The target is 5,10-methylenetetrahydromethanopterin reductase.

Target sequence: MSDTKRVSDRGDRVGIYLQDKRPLEENLELVQYAEQQGFDEVWQAESRLARDAITPMGAYAAVTDDIKIGAGVINNWTRNTALIAQTMSTLEELAGRDRILCGIGAWWEPLASKVGVDRRKPLRAMRETVEVTKRLLEMENVTYDGEFVNVEDIELDVVHGDTGPRSVPVYVGGTGFKMLELTGHFADGALLNYLVSPEYNQKALDALENGAERGGRSLEDIDRPQLVVCSMDHDADKALDNARELITQYLGQQPHIMKASGVSQDLIDEVGEAIGGWPADADDIEKGMDLIPDEVVHKLTASGTPEQCREKVREYAENGCQCPVLYPLGEDRELMIDEFADGYM

Starting minibinder: RRRRRRRRRIEELFEEVLELLDEASKRIRKLMNNNTDNQDVLEALDEFVFEVYDEIEDEREQFRNNGDGDNDEEIEEFLEDVIEILQLMLKKLQ

Predicted structure:
């Protein structure tokens, strides 16, 4: 048994979500600290062309012993499906069994077009990617003649350590309800997104369950970590202000999901006007930030004092989130880790 | 203002198309559960609806990321035609 105490030993799973806003060496130190404090998971973003997910995952694996390490998420367009499976197998060789989590998302425009990728039919492409990736990770020989994934007579060739099936569950990250239904049908888990409300979660769970039933499974067969914006500060007003930029961005970019979270159409329209429509750059997004009321910050994020953050995380956990994966927006990321080390329920 | 109103209309049309496709999917699944003689046809129709949904979602994303708007009128007309077709399909799926 591990000699490291886990928050999940108390029944509360918790993770940390890292992107590209801090130097990678600082994130390595933070992941070591999160592990020391008993955090269960770290999930690494692959945002824009700023920082890939795989390189940090390898580094995290090299400097930690027990924390699970997830791609949250890579896309299924810039990496061949066989390469995805090979990459995850290699990460497991380094980290050990039951530590690597493979999160895949459908990516976005216009970045795909700008790098010469013809991104089309993301639901079909994701289905094919998940099916082939899972079979390769089971060490199966795969021939698959799909619209997007075409492989012939291939299998992973693991030559060191355990040469059997890999212990890498495949998650799909997506916010749309049809993608969630697909996830319930074919994936091992769903990485639920941030900047959605507990109200949205009820609809997401329904979609996952519908998909699971199509696959002869139940909702309990689908692991459900969820990204949660966590803007923690002892000054609650500062904490709420820290979240407004990202909320404004998502109101512009994904108004249909914001509506599903219970944000009024009037606010969506007002923000859209203030930022000059979508797409919008950072300067344009800044113009809408003052329109975001505290109520909406609290609806979509775990922002405020430590107790306010724990209270909101409990609300997500009561609405289908099995592991809140905290995205730290506050200046003091160790404060957030410390305040969740004893759990939240 | 006029351009913004048109683009909001187009967003509403996309949403309506996707809602109609969702309803079609639900009705097809109901029919599959209640009708053993037509399984092959219903499965093919379910797959077709899934593929159309996938393509409409992709078109909406492309629309949202294209701020130029120089084909917005054509998009609007296309979506109105699709809605009419989907409404007829739903009537037949009752």
């Amino acid at each position: 048994m591990s000699d490291t105490k886990r928050v999940s030993d108390r029944g509360d799973r918790v993770g940390i979500y890292l992107q590209d806003k801090r130097p990678l060496e600082e994130n390595l130190e933070l992941v070591q600290y999160a592990e020391q404090q008993g955090f269960d998971e770290v999930w690494q973003a692959e945002s824009r062309l700023a920082r890939d997910a795989i390189t940090p995952m390898g580094a995290y694996a090299a400097v930690t012993d027990d924390i699970k390490i997830g791609a949250g998420v890579i896309n299924n367009w810039t990496r061949n499906t066989a390469l995805i499976a090979q990459t995850m197998s290699t990460l497991e060789e380094l980290a050990g069994r039951d530590r690597i989590l493979c999160g895949i998302g459908a990516w976005w425009e216009p970045l795909a077009s700008k790098v010469g990728v013809d991104r089309r039919k993301p639901l079909r492409a994701m289905r094919e990617t998940v099916e082939v990736t899972k079979r390769l990770l089971e060490m199966e020989n795969v021939t698959y003649d799909g619209e997007f994934v075409n492989v012939e007579d291939i299998e992973l060739d693991v030559v060191h350590g355990d040469t059997g099936p890999r212990s890498v569950p495949v998650y799909v990250g997506g916010t749309g309800f049809k993608m969630l239904e697909l996830t319930g049908h074919f994936a091992d888990g769903a990485l639920l997104n941030y900047l959605v409300s507990p109200e949205y979660n009820q609809k997401a769970l329904d979609a996952l369950e519908n998909g699971a039933e199509r696959g002869g499974r139940s909702l309990e067969d689908i692991d459900r970590p969820q990204l949660v914006v966590c803007s923690m500060d002892h000054d609650a007003d500062k904490a709420l202000d820290n979240a407004r930029e990202l909320i404004t961005q998502y109101l512009g970019q994904q108004p249909h999901i914001m509506k599903a979270s219970g944000v009024s159409q009037d606010l969506i329209d007002e923000v859209g006007e203030a930022i000059g429509g979508w797409p919008a750059d950072a300067d344009d997004i800044e113009k809408g930030m003052d329109l975001i009321p505290d109520e909406v910050v609290h609806k979509l994020t775990a922002s405020g004092t430590p107790e306010q953050c724990r209270e909101k995380v409990r609300e997500y956990a009561e609405n289908g989130c099995q592991c809140p994966v905290l995205y730290p927006l506050g200046e003091d990321r160790e404060l957030m880790i410390d305040e969740f080390a004893d759990g939240y329920m | 203002r006029r351009r913004r109103r048109r683009r909001r209309r187009i967003e509403e049309l996309f949403e309506e198309v996707l809602e109609l496709l969702d309803e079609a999917s639900k009705r097809i699944r109901k029919l599959m559960n209640n009708n053993t003689d037509n399984q092959d046809v219903l499965e093919a129709l379910d797959e077709f609806v899934f593929e159309v949904y996938d393509e409409i979602e992709d078109e909406r994303e492309q629309f949202r990321n294209n701020g130029d708007g120089d084909n917005d009128e054509e998009i609007e007309e296309f979506l109105e035609d699709v809605i009419e077709i989907l409404q007829l399909m739903l009537k037949k799926l009752q």

All structures and outcomes described here are computed predictions, and none comes from a binding experiment.

The first mutant changes E to W at position 47, in the binder's second helix, where the glutamate forms a salt bridge with the target's R124. By the model, it is less likely to bind than the starting design, which remains the template for further mutations. The mutant cannot be placed reliably on the target. An indole can lie against an arginine but cannot balance its charge, so the missing salt bridge is a likely cause.

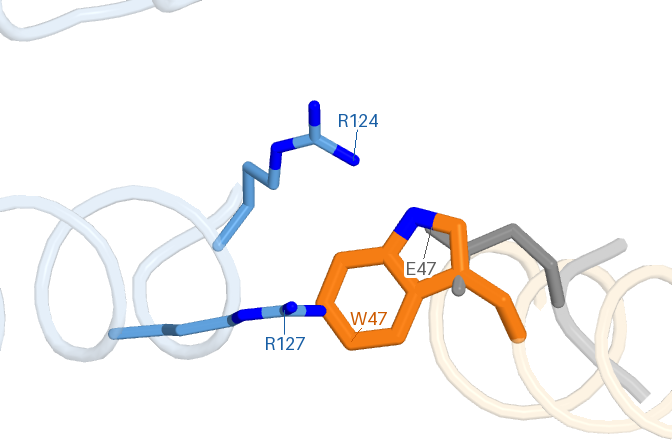
E to W at position 47 (old side chain gray, new one orange), with the target's R124 and R127 in blue. Only one of the repeated predictions is pictured each time, with dashes for its possible hydrogen bonds; the description keeps to bonds found in a majority of the models.

The next mutant combines E to R at position 15, E to D at position 51 and D to Y at position 54. E15, in the first helix, has no lasting contact, and E51 pairs with the target's K121 and R124. D54 rests against target residues K121, P122 and L123 and hydrogen-bonds to the backbone of L123 and R124. The combination is computed to be strongly unfavorable, and no dependable binding geometry emerges. Tyrosine probably cannot copy the aspartate's backbone bonds, but this mutant does not separate the three mutations.

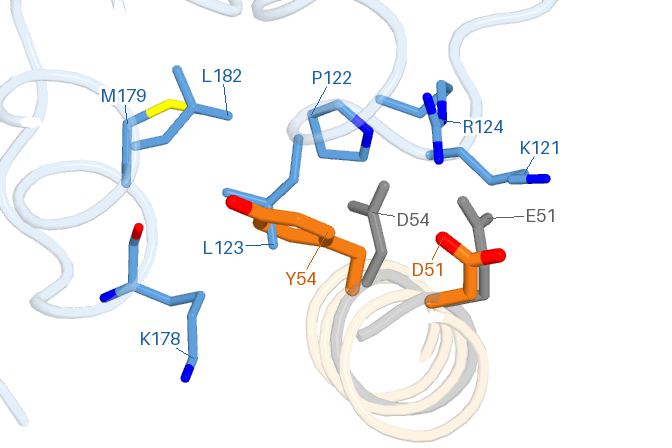
D to Y at position 54 and E to D at position 51, overlaid on the template's pose near target residues K121 to R124.

Another mutant carries S to D at position 25, D to F at position 54 and D to T at position 58. S25 only grazes the target's K178, D54 holds the target backbone, and D58 pairs with the target's R119 while touching P122. The modelled interaction gets much weaker. The binder's placement is again uncertain. Removing both carboxylates that face this basic stretch could be responsible, though the new charge at 25 may contribute.

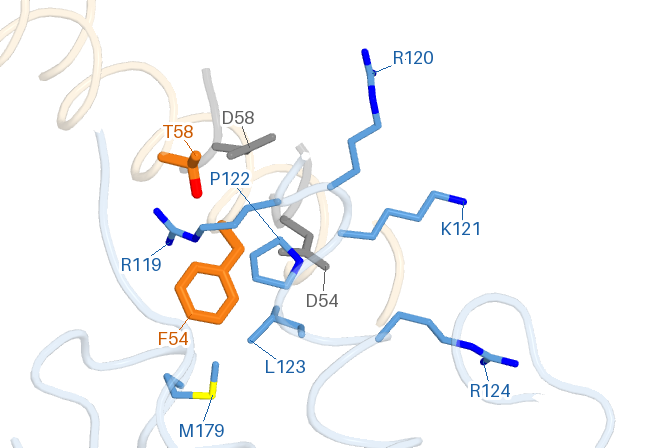
D to F at position 54 and D to T at position 58, beside target residues R119 to R124.

In the first helix, R to Y at position 29 replaces an arginine that pairs with the target's E181, but also lies against its R214 and near its K178, both positively charged. The calculation strongly favors this mutant, and it becomes the template. Y29 keeps the contact with R214. The binder's S25 gains a hydrogen bond to R214 involving backbone, and its F50 now reaches the target's R124 and L182, while its R64 leaves the target's P255. Relief of charge repulsion probably outweighs the lost salt bridge, and a flat aromatic ring is a good neighbor for an arginine.

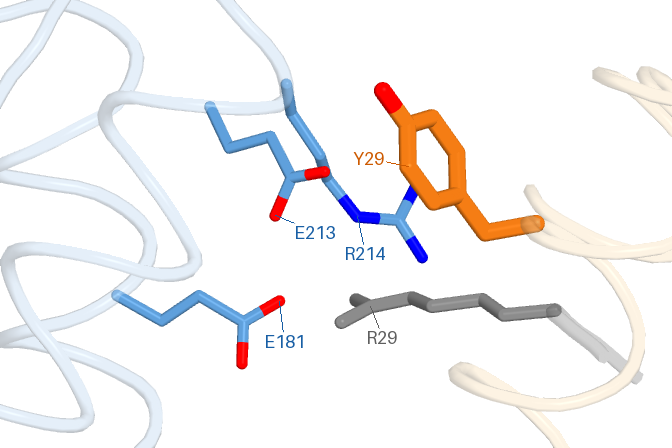
R to Y at position 29, with the target's E181, E213 and R214.

On this template, D to S at position 22 and Y to S at position 53 accompany D to A at position 54. D22 forms a salt bridge with the target's K178, Y53 leans on its L123 and K178, and D54 supplies the backbone bonds. The set is predicted to be very harmful. S22 hydrogen-bonds to the target's K178 and E181, but S53 and A54 only skim the surface. The small side chains seem to give up too much packing and polar anchoring, in shares that cannot be assigned.

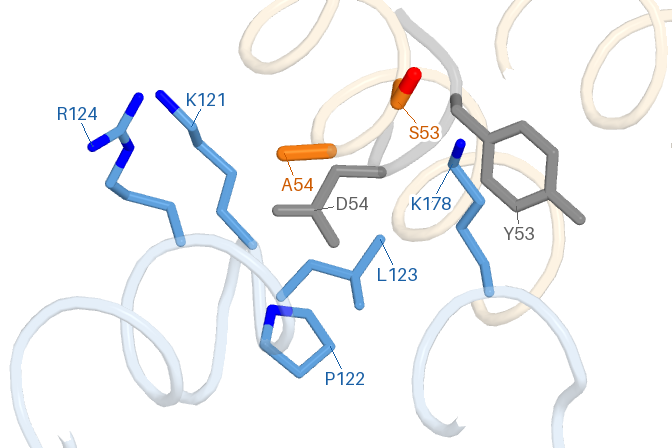
D to A at position 54 and Y to S at position 53, facing target residues K121 to R124 and K178.

E to Y at position 57 alters a second-helix residue that just brushes the target's L123. This mutation is disfavored by the calculation. The tyrosine and the binder's D58 both come to rest on the target's P122, but D58 loses a hydrogen bond to the backbone of the target's K121, and the binder's R8 parts from the target's Q265. The added ring may disturb its neighbors more than it helps.

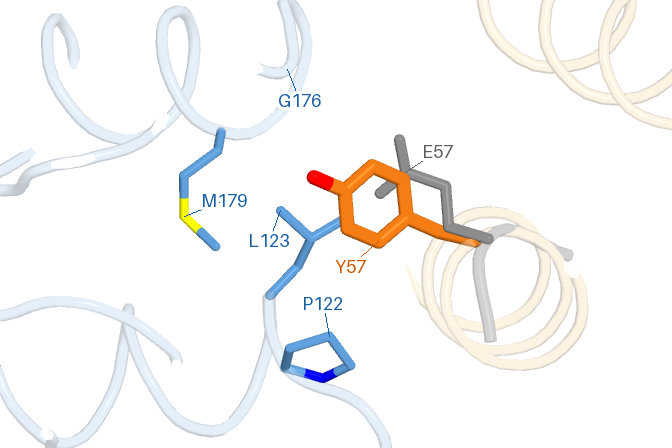
E to Y at position 57, near the target's P122 and L123.

Y to E at position 29, E to D at position 47 and E to K at position 51 are tested together. In the template, Y29 lies on the target's R214, E47 bridges its R124 and R127, and E51 bridges its K121 and R124. The model finds the mutant far less likely to bind and settles on no trustworthy arrangement. A lysine facing K121 and R124 would turn attraction into repulsion, although the lost ring and the shorter acid are also suspects.

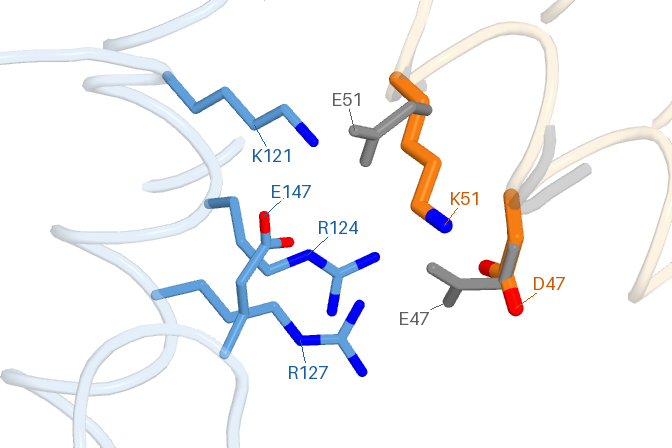
E to K at position 51 and E to D at position 47, with the target's K121, R124, R127 and E147.

F to I at position 50 replaces the ring that sits among the target's L123, R124 and L182. The modelled interaction weakens. I50 makes only glancing contact with L123, and the binder's E51 loses its salt bridge to R124. Hydrophobicity alone appears insufficient here, since the shorter, branched side chain does not span the same surface.

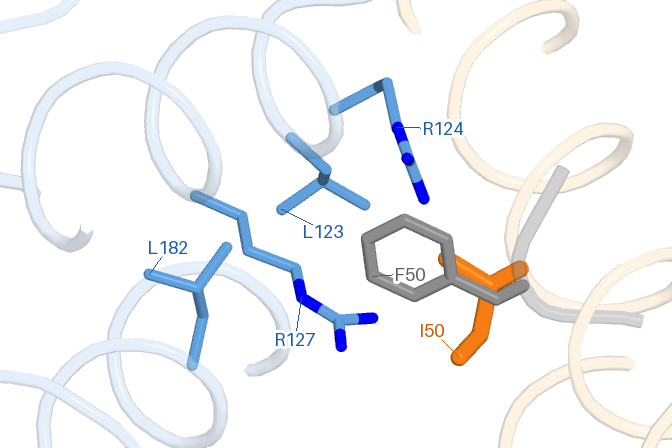
F to I at position 50, among the target's L123, R124, R127 and L182.

D to G at position 46 removes a side chain that forms a salt bridge with the target's R214. The calculation disfavors it by a wide margin. Glycine makes no lasting contact, the binder's S25 also loses its bond to R214, and the distant R8 and R64 of the binder each lose a contact. The aspartate may hold R214 in position for the first helix, and glycine may also loosen the second helix.

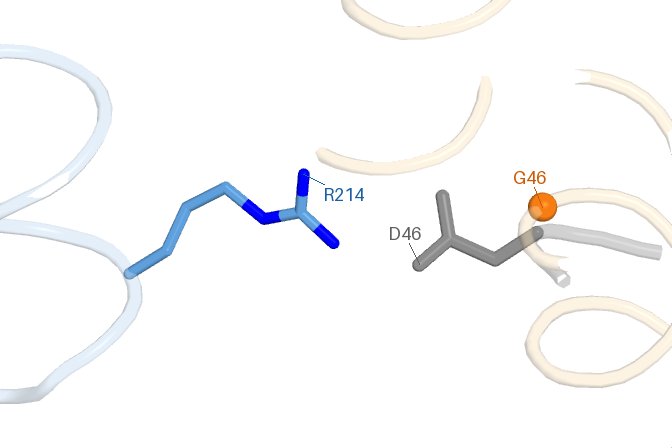
D to G at position 46, opposite the target's R214.

The following mutant has Y to W at position 29, F to L at position 50 and E to I at position 55. Y29 contacts the target's R214, F50 covers its L123, R124 and L182, and E55 lightly touches its K121. Together the mutations are computed to be unfavorable. W29 stays on R214, L50 touches the target's K178 in place of the old partners, and I55 has no regular contact. The binder's E51 loses R124 just as it does with I50, which suggests, without isolating it, a need for the ring at 50.

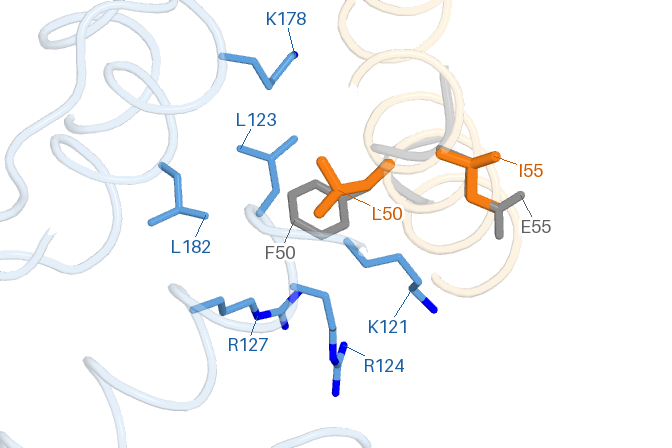
F to L at position 50 and E to I at position 55, with the target's K121, L123, R124, K178 and L182.

E to S at position 15, D to V at position 54 and E to M at position 61 make up another mutant. E15 grazes the target's H256, D54 bonds to the backbone of L123 and R124, and E61 engages both the target's R119 and the backbone of its E109. These mutations are predicted to be harmful. S15 is out of contact, V54 fits against K121 and L123 without the backbone bonds, and M61 touches the target's P122. The binder's E55 and D58 find new salt bridges, which apparently do not repay the lost polar contacts.

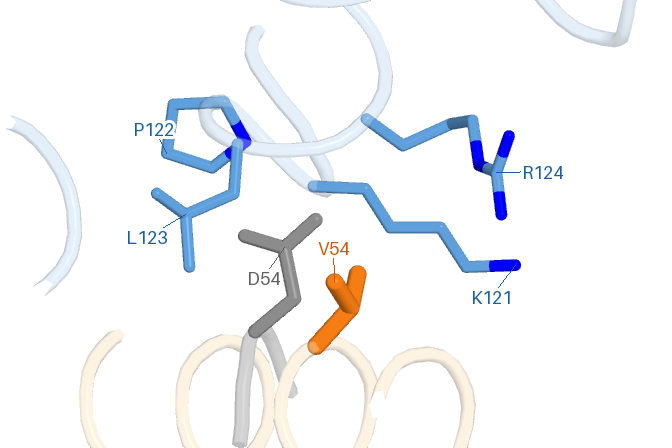
D to V at position 54, against target residues K121 to R124.

D to Y at position 54 is then made alone, replacing the aspartate that nestles against the target's K121 and L123 and bonds to the backbone of L123 and R124. By the model, binding becomes far less likely, and the mutant has no reliable placement. This mutation is therefore enough by itself for a large predicted loss. A small carboxylate is well suited to the exposed backbone NH groups at the start of a helix, whereas tyrosine probably both misses them and crowds the site.

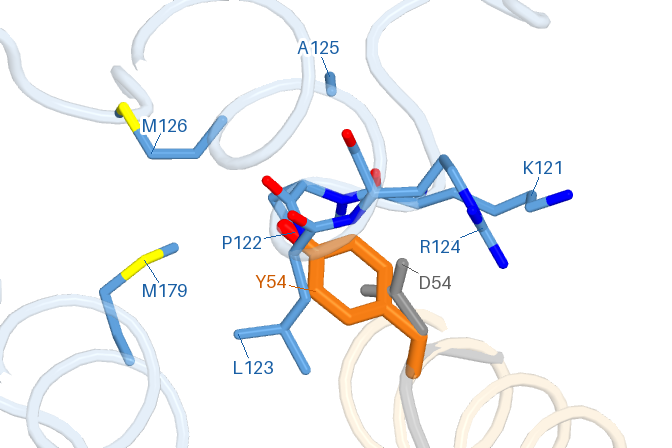
D to Y at position 54, overlaid on the template's pose beside target residues K121 to M126.

A further mutant joins E to D at position 51, Y to F at position 53 and G to R at position 67. E51 pairs with the target's K121 and R124 but is near its acidic E147, Y53 contacts its L123 and K178, and G67, in a binder loop, has no regular partner. The modelled interaction gets stronger, and all three mutations enter the template. D51 keeps its salt bridges, lies against K121 and is no longer close to E147. F53 keeps the tyrosine's contacts, so the hydroxyl seems dispensable. R67 rests on the target's W278 and hydrogen-bonds to the backbone of G276 and P279. Reduced repulsion and the new loop contact are both plausible sources of the gain, but no mutation can be credited alone.

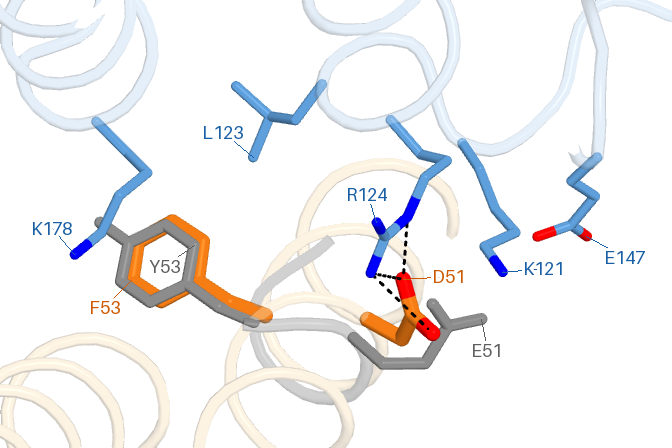
E to D at position 51 and Y to F at position 53, with the target's K121, L123, R124, E147 and K178.

E to M at position 61, made by itself, replaces the glutamate that pairs with the target's R119 and bonds to the backbone of its E109. The mutation is computed to be unfavorable and is not kept. M61 finds no stable partner, and the binder's R67 loses its hold on the target's W278 and P279. The glutamate may steady this end of the second helix, and with it the following loop.

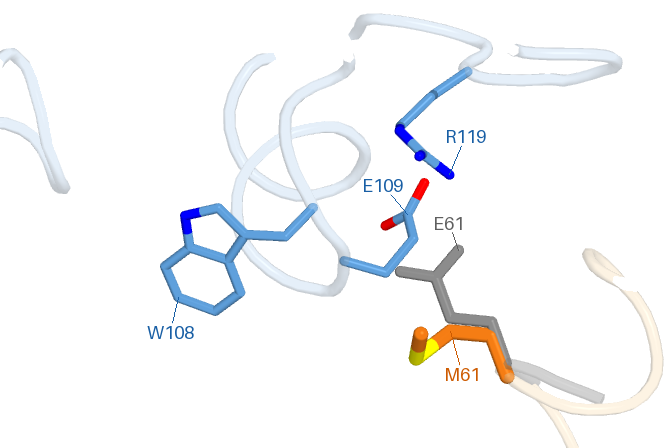
E to M at position 61, near the target's W108, E109 and R119.

The best design overall carries R to Y at position 29, E to D at position 51, Y to F at position 53 and G to R at position 67. Its interface is modelled with confidence, and it is predicted to be far more likely to bind than the starting design.

Final sequence: RRRRRRRRRIEELFEEVLELLDEASKRIYKLMNNNTDNQDVLEALDEFVFDVFDEIEDEREQFRNNRDGDNDEEIEEFLEDVIEILQLMLKKLQ

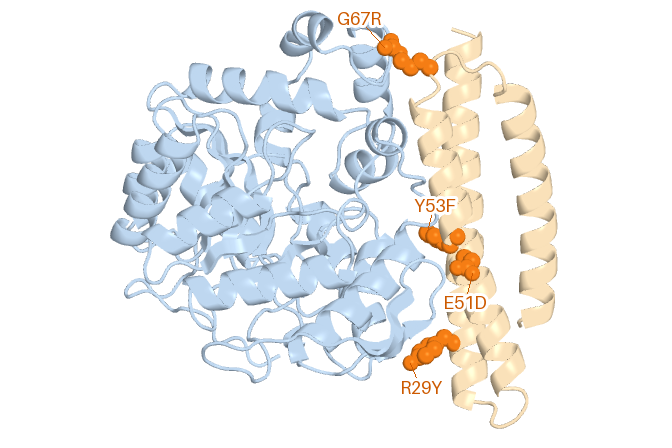
The final complex, with the target pale blue, the binder pale orange and the side chains that differ from the start as orange spheres.

For this largely basic target surface, the predictions favor a binder with well-placed acids around a small aromatic patch. Binder position 54 is best kept as aspartate against the backbone of the target's L123 and R124. Acids are also favored at 46 for the target's R214, at 47 and 51 for its K121, R124 and R127, and at 61 for its R119. Phenylalanine at 50 covers the target's L123 and L182, and tyrosine at 29 suits its R214. With less direct evidence, the calculations support a ring at 53 and an arginine at 67 reaching the target's W278 loop. They argue against positive charge facing the target's lysines and arginines, hydrophobic replacements for the anchoring acids, glycine at 46, smaller aliphatic side chains at 50, and bulky rings at 57 and especially 54.